The target is a DUF3870 domain-containing protein from Clostridium.

Target sequence: MKYEKNTIYITGIAHSNSSDPITVQYNIFFLGVIINKDTSQIVDIACNAISPITVEFIKSIIIEHNIVDDIQKIICEIQERFFGTSQKALIVALKDVHNKYLVELKKHKK

Starting minibinder: SPYALNDEELAESVEKHYSHIGSDEFKEEFLEDVLRKGGKKAVSAAYKHVKDPEIKERLEKLLN

Here is the predicted structure of the unmutated complex.
Amino acid sequence: MKYEKNTIYITGIAHSNSSDPITVQYNIFFLGVIINKDTSQIVDIACNAISPITVEFIKSIIIEHNIVDDIQKIICEIQERFFGTSQKALIVALKDVHNKYLVELKKHKK
Amino acid sequence: SPYALNDEELAESVEKHYSHIGSDEFKEEFLEDVLRKGGKKAVSAAYKHVKDPEIKERLEKLLN
Repeated sequence: MKYEKNTIYITGIAHSNSSDPITVQYNIFFLGVIINKDTSQIVDIACNAISPITVEFIKSIIIEHNIVDDIQKIICEIQERFFGTSQKALIVALKDVHNKYLVELKKHKK
Repeated sequence: SPYALNDEELAESVEKHYSHIGSDEFKEEFLEDVLRKGGKKAVSAAYKHVKDPEIKERLEKLLN
């Protein structure tokens, strides 16, 4: 799908402090969110290392919501409906996107 | 852990997300965030395995 020119891609990252020295692993959850700058509406998401059906389920909670106004509503729905081991990582990464987007909005108003 | 990554998967994830970012400011912020969250170990692993020379150069600067 081709995204309109008024969209931006903002990332959020969550991590765990542990790594196994024998099998080097990075517990880093990457979240990409495509946002309509004019409406602050979430258009699409991408994340790593999660099955396609799980990504589609997460999309069903998040897409079309306002990344500014609806952040708590989105978090609550994730907590109520997404019981995967990535739940906390997803919430942290989404809050990171929200915060980065707020910074971008301030630049526009100044 | 469903989001546990090895070196190659980490680099792939870095390149994938970086490729969608439209502004240099957000590109720099993304890689700085990888450093902040994954440390120099994660940045070094990504540096060794990324193929995009722009990403490789920016990661190298973070290691120095």

All structures and binding effects here were computed, so they are predictions and not laboratory results.

We began with H17→Y in the binder's first helix and A42→L in its third, and the variant underperformed the start badly in silico. H17 had hydrogen-bonded to Y9 on a target strand. The longer tyrosine gave that up and reached the backbone of target N48, while the leucine added contact with target I28. Binder L5 and V14 lost touch with target F30, so the extra bulk may have unsettled the fit. The start remained our working design.

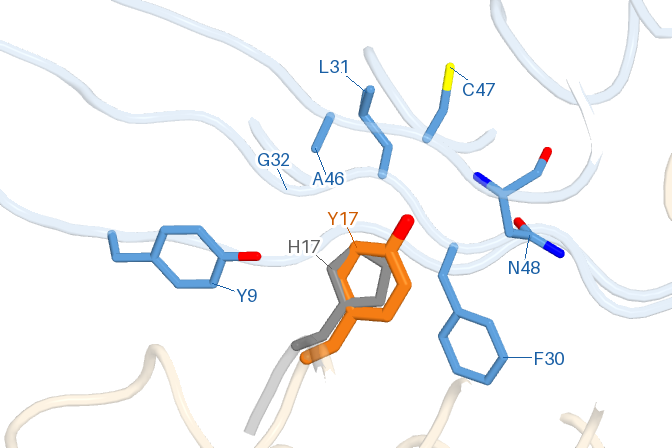
H17→Y near target Y9, F30 and N48, with the old side chain in gray, the new one in orange and target residues in blue. The close-ups each come from a single predicted structure, whose polar contacts are dashed; the description keeps to bonds found in a majority of the models.

Next came L10→Q, E29→K and K41→M, whose predicted effect was strongly negative. In the first helix, L10 had rested against the target's Y26 and F30 rings; glutamine left both and bonded to the backbone of target I28. Binder K29 put a positive charge beside target K100, and M41 only grazed the target. Binder L5 also lost its backbone hydrogen bond to target Y26. A polar group probably suited that aromatic patch poorly, though any of the changes could have contributed.

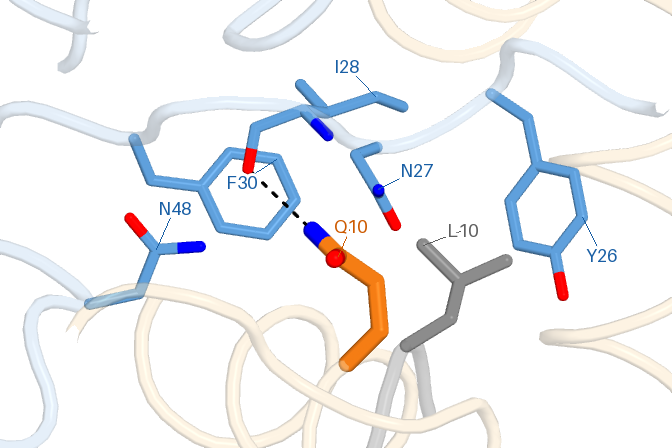
L10→Q beside target Y26, I28 and F30.

With D33→L and K37→L in the second helix, the variant underperformed by a wide margin in silico. It could not be placed reliably on the target, leaving only the old contacts to reason from. Binder D33 had formed a salt bridge with target K100, and binder K37 with target D96. Leucines at both positions would offer those charges no partner.

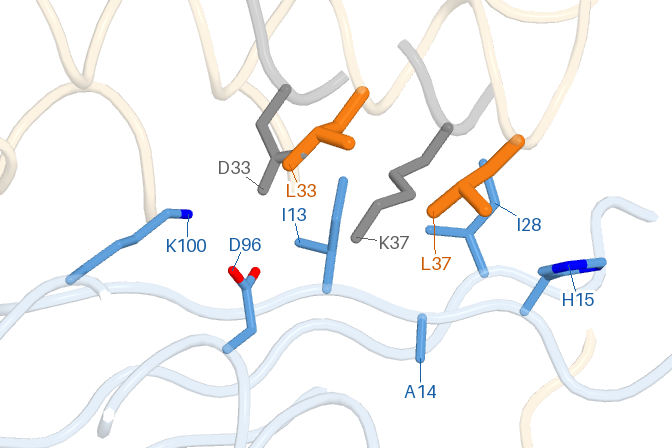
D33→L and K37→L with target I13, H15, D96 and K100.

The combination A4→T, L5→F and S13→Q had a plainly negative predicted effect. In the binder's opening loop, threonine added a hydrogen bond to target N27 and phenylalanine reached target N48, while Q13 stayed against target F30. However, binder P2 came away from target T85, and binder Y3 from target A89. Perhaps larger side chains shifted the loop enough to cancel their gains.

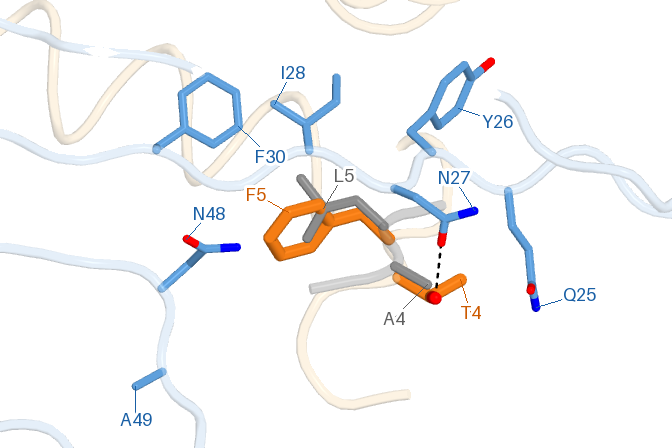
A4→T and L5→F among target Q25, Y26, N27, F30 and N48.

L10→M alone was about neutral in silico. Methionine preserved the contacts with target Y26 and F30 and added I28, as a flexible hydrophobic chain might. Binder Y3 exchanged several of its contacts for a hydrogen bond to target S86. With no net gain, we kept leucine.

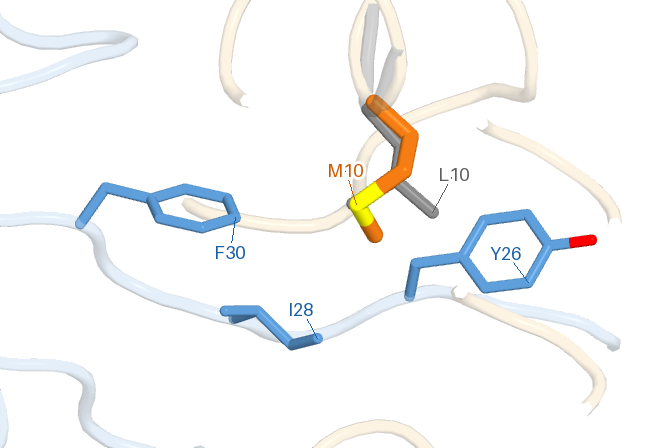
L10→M with target Y26, I28 and F30.

For L10→F with K41→R, the predicted effect was strongly negative, and no dependable bound structure emerged. Both original binder residues had leaned on target Y26. A rigid ring may have fitted poorly where leucine and methionine were accepted, but the arginine could also have been responsible.

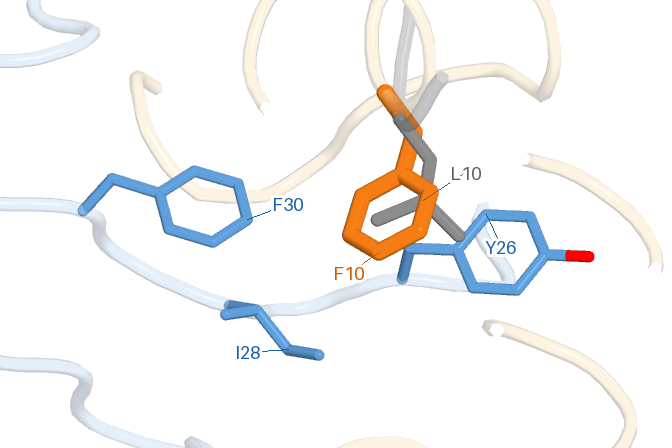
L10→F facing target Y26, I28 and F30.

A variant carrying D7→F, E25→W and V34→R underperformed severely in silico, and its position on the target was uncertain. The changes removed binder D7's hydrogen bond to target Y26 and binder E25's salt bridge to target K107. They also put a long, charged side chain where a small valine had met target F30, which would be costly if it were buried.

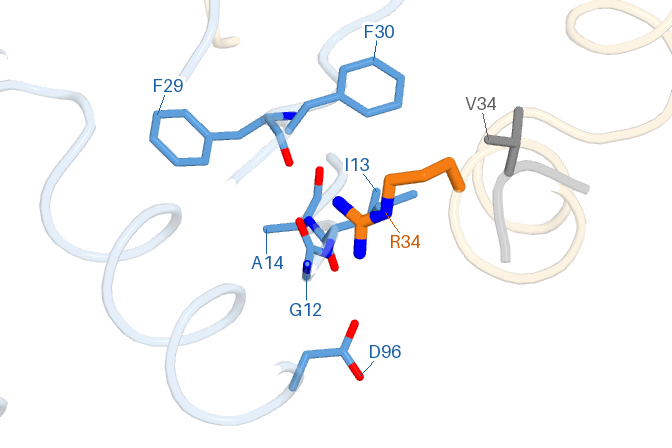
V34→R near target I13, F30 and D96, with the variant laid onto the earlier design's pose.

Pairing F26→Y with K41→F gave a large negative predicted effect, again without a trustworthy complex. Binder F26, in the second helix, had touched target I10 and E104, and binder K41, in the third, had lain along target Y26. An added hydroxyl or a new ring might have crowded these sites, but the old contacts could not tell us which.

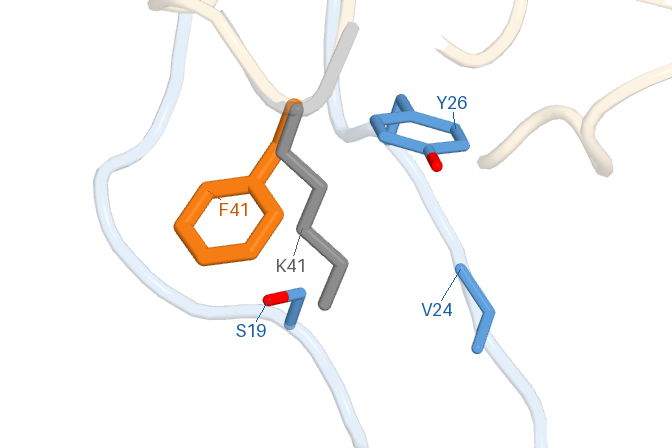
K41→F near target S19, V24 and Y26, with the variant laid onto the earlier design's pose.

We then tried L10→F, E25→D and D33→E, which fell far short of the working design in silico. The binding arrangement was unresolved. Both acids kept their charge but changed their reach, possibly straining the salt bridges to target K107 and K100. Phenylalanine at binder position 10 had now appeared in two poor variants, although never alone.

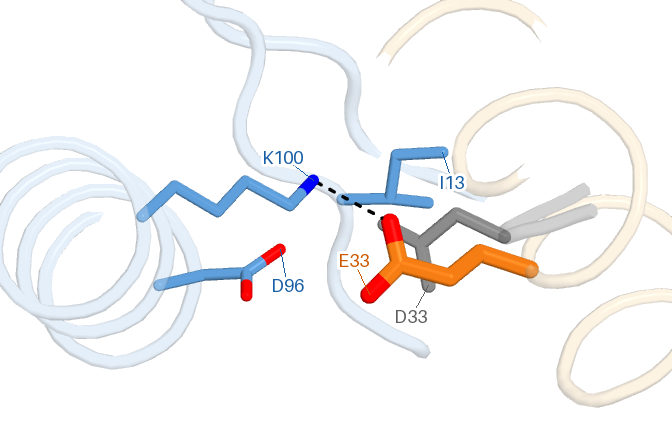
D33→E with target I13, D96 and K100.

The predicted effect of D7→N, H17→Q and G38→E was also strongly negative. No convincing placement was found. The amides might not have reproduced the hydrogen bonds from binder D7 to target Y26 and binder H17 to target Y9. Binder G38 had only brushed target I28, and a glutamate there would bring bulk and charge toward a hydrophobic residue.

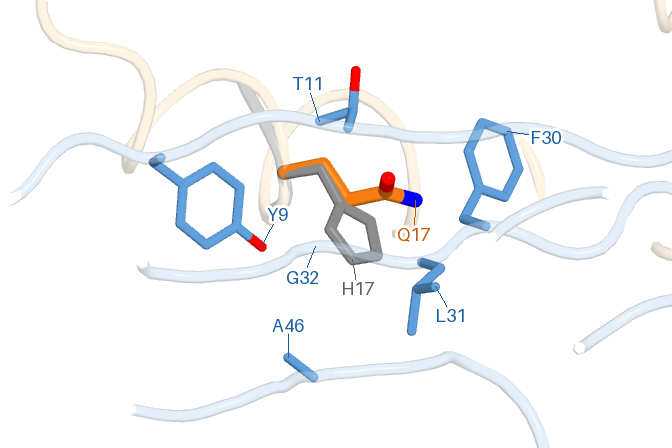
H17→Q near target Y9, F30 and A46, with the variant laid onto the earlier design's pose.

Y3→H, H17→A and V34→T together underperformed heavily in silico, with the binder's location left in doubt. Binder Y3 had nestled among target N27, I28, F29, S86 and A89, and histidine offered less hydrophobic surface there. Alanine could not bond to target Y9, and threonine brought a hydroxyl toward target F30. Several supports had probably weakened at once.

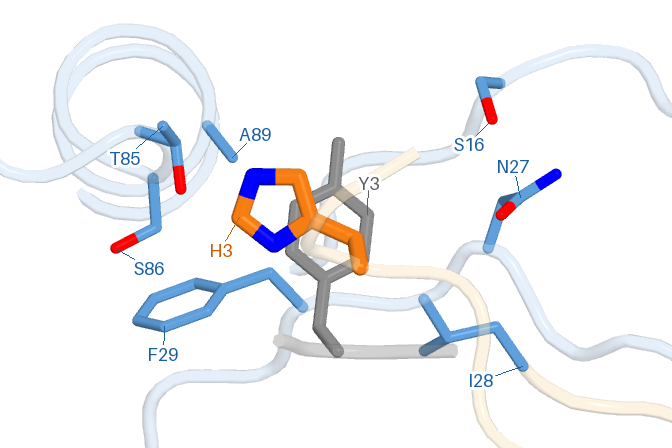
Y3→H among target N27, I28, F29, S86 and A89.

In the second helix, E25→A with F30→I had a clearly negative predicted effect. Alanine lost the salt bridge to target K107 and made no lasting contact. The binder's F30 had spanned target T11, I13 and F30, whereas isoleucine missed I13. Binder K37 also lost its bonds to target I13 and D96. The broad ring seemed to cover these strands better, though its role was not isolated.

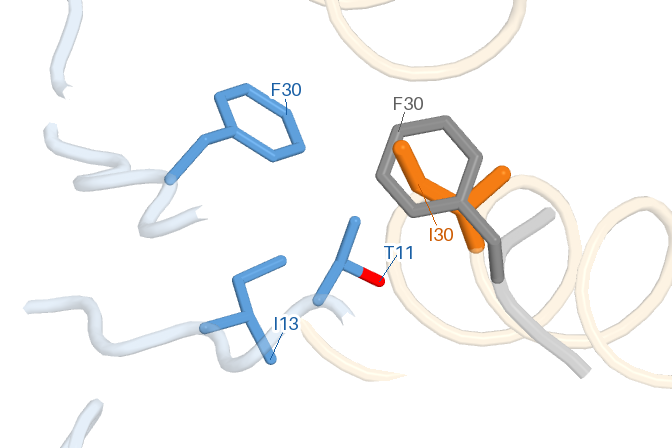
Binder F30→I over target T11, I13 and F30.

On its own, A45→L in the third helix plainly underperformed in silico. Leucine touched target Y26 just as alanine had, but binder D7 and A42 both lost their contacts with that tyrosine. The likely lesson was that a small residue here left room for its neighbors to gather around the ring.

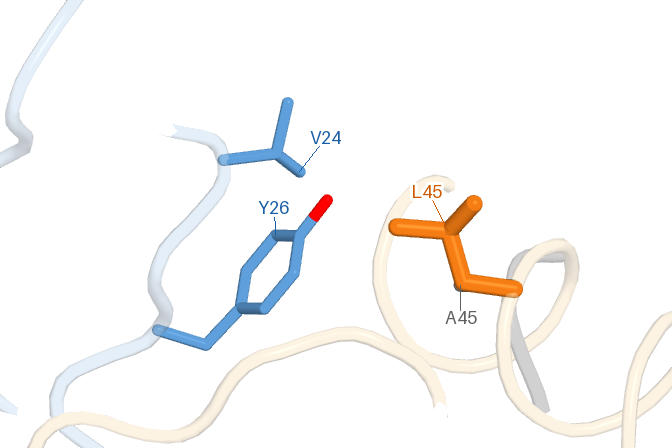
A45→L beside target V24 and Y26.

With D33→S and A45→H, the predicted effect was negative and large. Histidine gained a hydrogen bond to target Y26, but again enlarged binder position 45. Serine stayed against target I13 while surrendering the salt bridge to K100, and binder K37 lost its bonds to target I13 and D96. The new hydrogen bond evidently did not compensate.

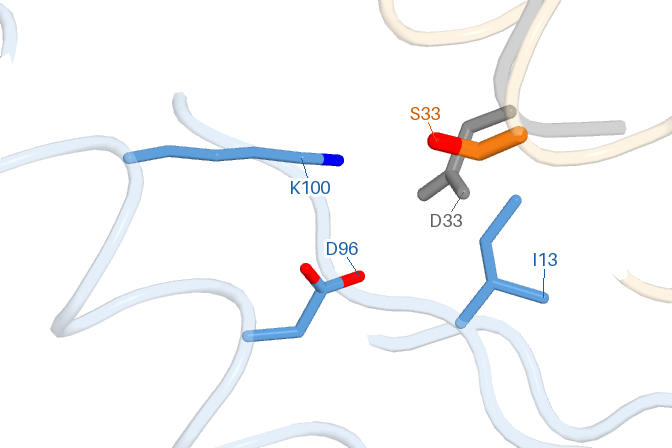
D33→S near target I13, D96 and K100.

The single change P2→D, in the opening loop, outperformed the working design in silico. Proline had simply rested against T85 in a target loop. Aspartate hydrogen-bonded to it through both side chain and backbone, so polar groups appeared to suit this spot. Binder I21 also gained contact with target T11. The gain came even though binder K37 lost its salt bridge to target D96, and this variant became the working design.

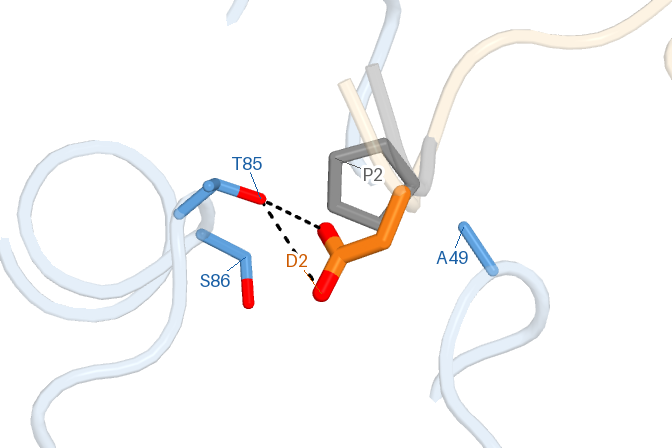
P2→D with target A49, T85 and S86.

On that background, D7→P, H20→R and F26→M had a positive predicted effect. Proline, which often fits the start of a helix, traded a hydrogen bond to target Y26 for nonpolar contact with V24 and Y26. Arginine added a hydrogen bond to target Y9. Methionine stayed against target E104 and touched I8 instead of I10. Binder K37 regained its salt bridge as well. We could not divide the credit, and carried all three changes forward.

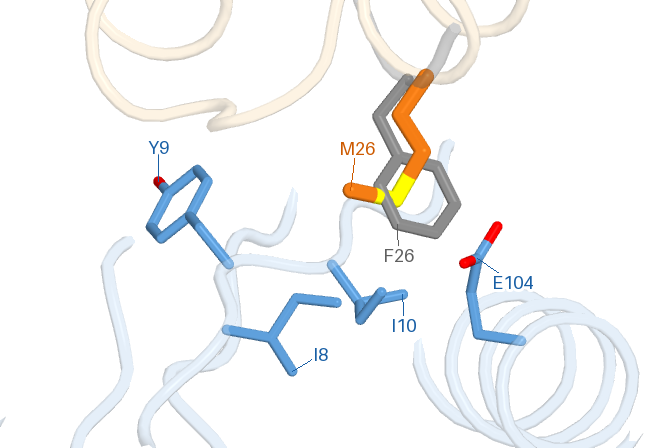
F26→M with target I8, I10 and E104.

Adding S13→Q and K37→A produced a variant that outperformed the working design in silico. Glutamine kept target F30 and reached N48. Alanine retained only the contact with target H15, giving up the lysine's hydrogen bonds and salt bridge, which were apparently dispensable. Binder R20 lost its hydrogen bond to target Y9, but binder D2 gained bonds to target I50, T85 and S86. Since S13→Q had also appeared in a poorer variant, its value may have depended on context. Both changes joined the working design.

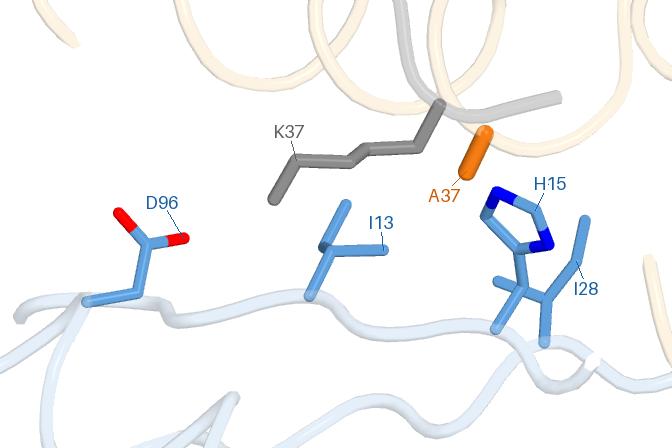
K37→A near target I13, H15 and D96.

H17→F with F30→Y underperformed that design in silico by a clear margin. Binder F17 spread across target F30, L31, G32, A46 and C47 but lost the hydrogen bond to Y9, as tyrosine had earlier. Binder Y30 touched the same residues as before, its hydroxyl gaining no bond. Binder D2, Y3 and L5 also lost some contacts. Wider coverage seemed a poor substitute for the histidine's bond, and neither change was kept.

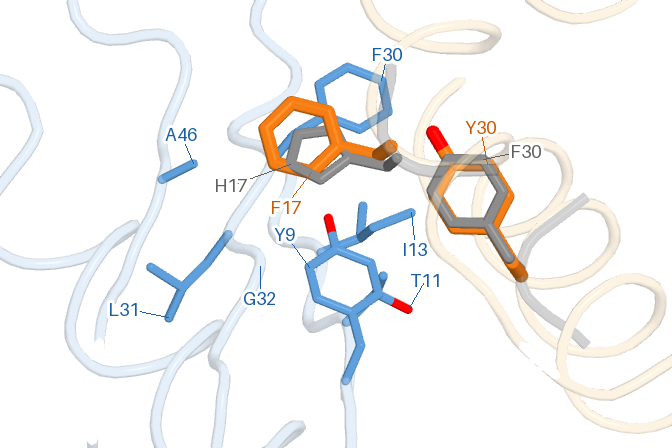
H17→F and F30→Y against target Y9, T11, I13, F30 and A46.

The best design therefore carried P2→D, D7→P, S13→Q, H20→R, F26→M and K37→A. It far outperformed the start in silico, and its interface was predicted with confidence.

Final sequence: SDYALNPEELAEQVEKHYSRIGSDEMKEEFLEDVLRAGGKKAVSAAYKHVKDPEIKERLEKLLN

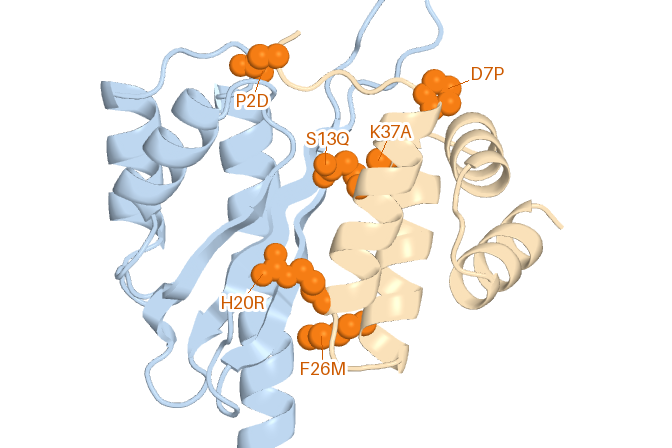
The final complex, with the target in pale blue, the binder in pale orange and side chains that differ from the start as orange spheres.

For this target, the predictions favor a binder whose opening loop is held by hydrogen bonds. Aspartate at binder position 2 engaged target T85 and S86 and was the only improvement shown by a lone change. Beside it, binder Y3 lay against target I28, F29 and A89, and the backbone of binder L5 bonded to target Y26.

Around target Y26 and F30, the predictions favor nonpolar side chains of modest size: proline at binder position 7, leucine or methionine at 10, valine at 34, and alanine at 42 and 45. They also favor phenylalanine at binder position 30 across the target's strands, and histidine at 17 to bond with target Y9. Along the target's helix, binder E25 and D33 paired with K107 and K100, while a salt bridge to D96 appeared optional. Binder Q13, R20, M26 and A37 were accepted in combination.

The predictions argue against extra bulk at binder position 45. More tentatively, because those changes came in groups, they discourage replacing H17 or D33, putting a ring at 10 or 41, and bringing polar groups to 10 or 34. A new contact was often not enough when the neighboring residues lost theirs.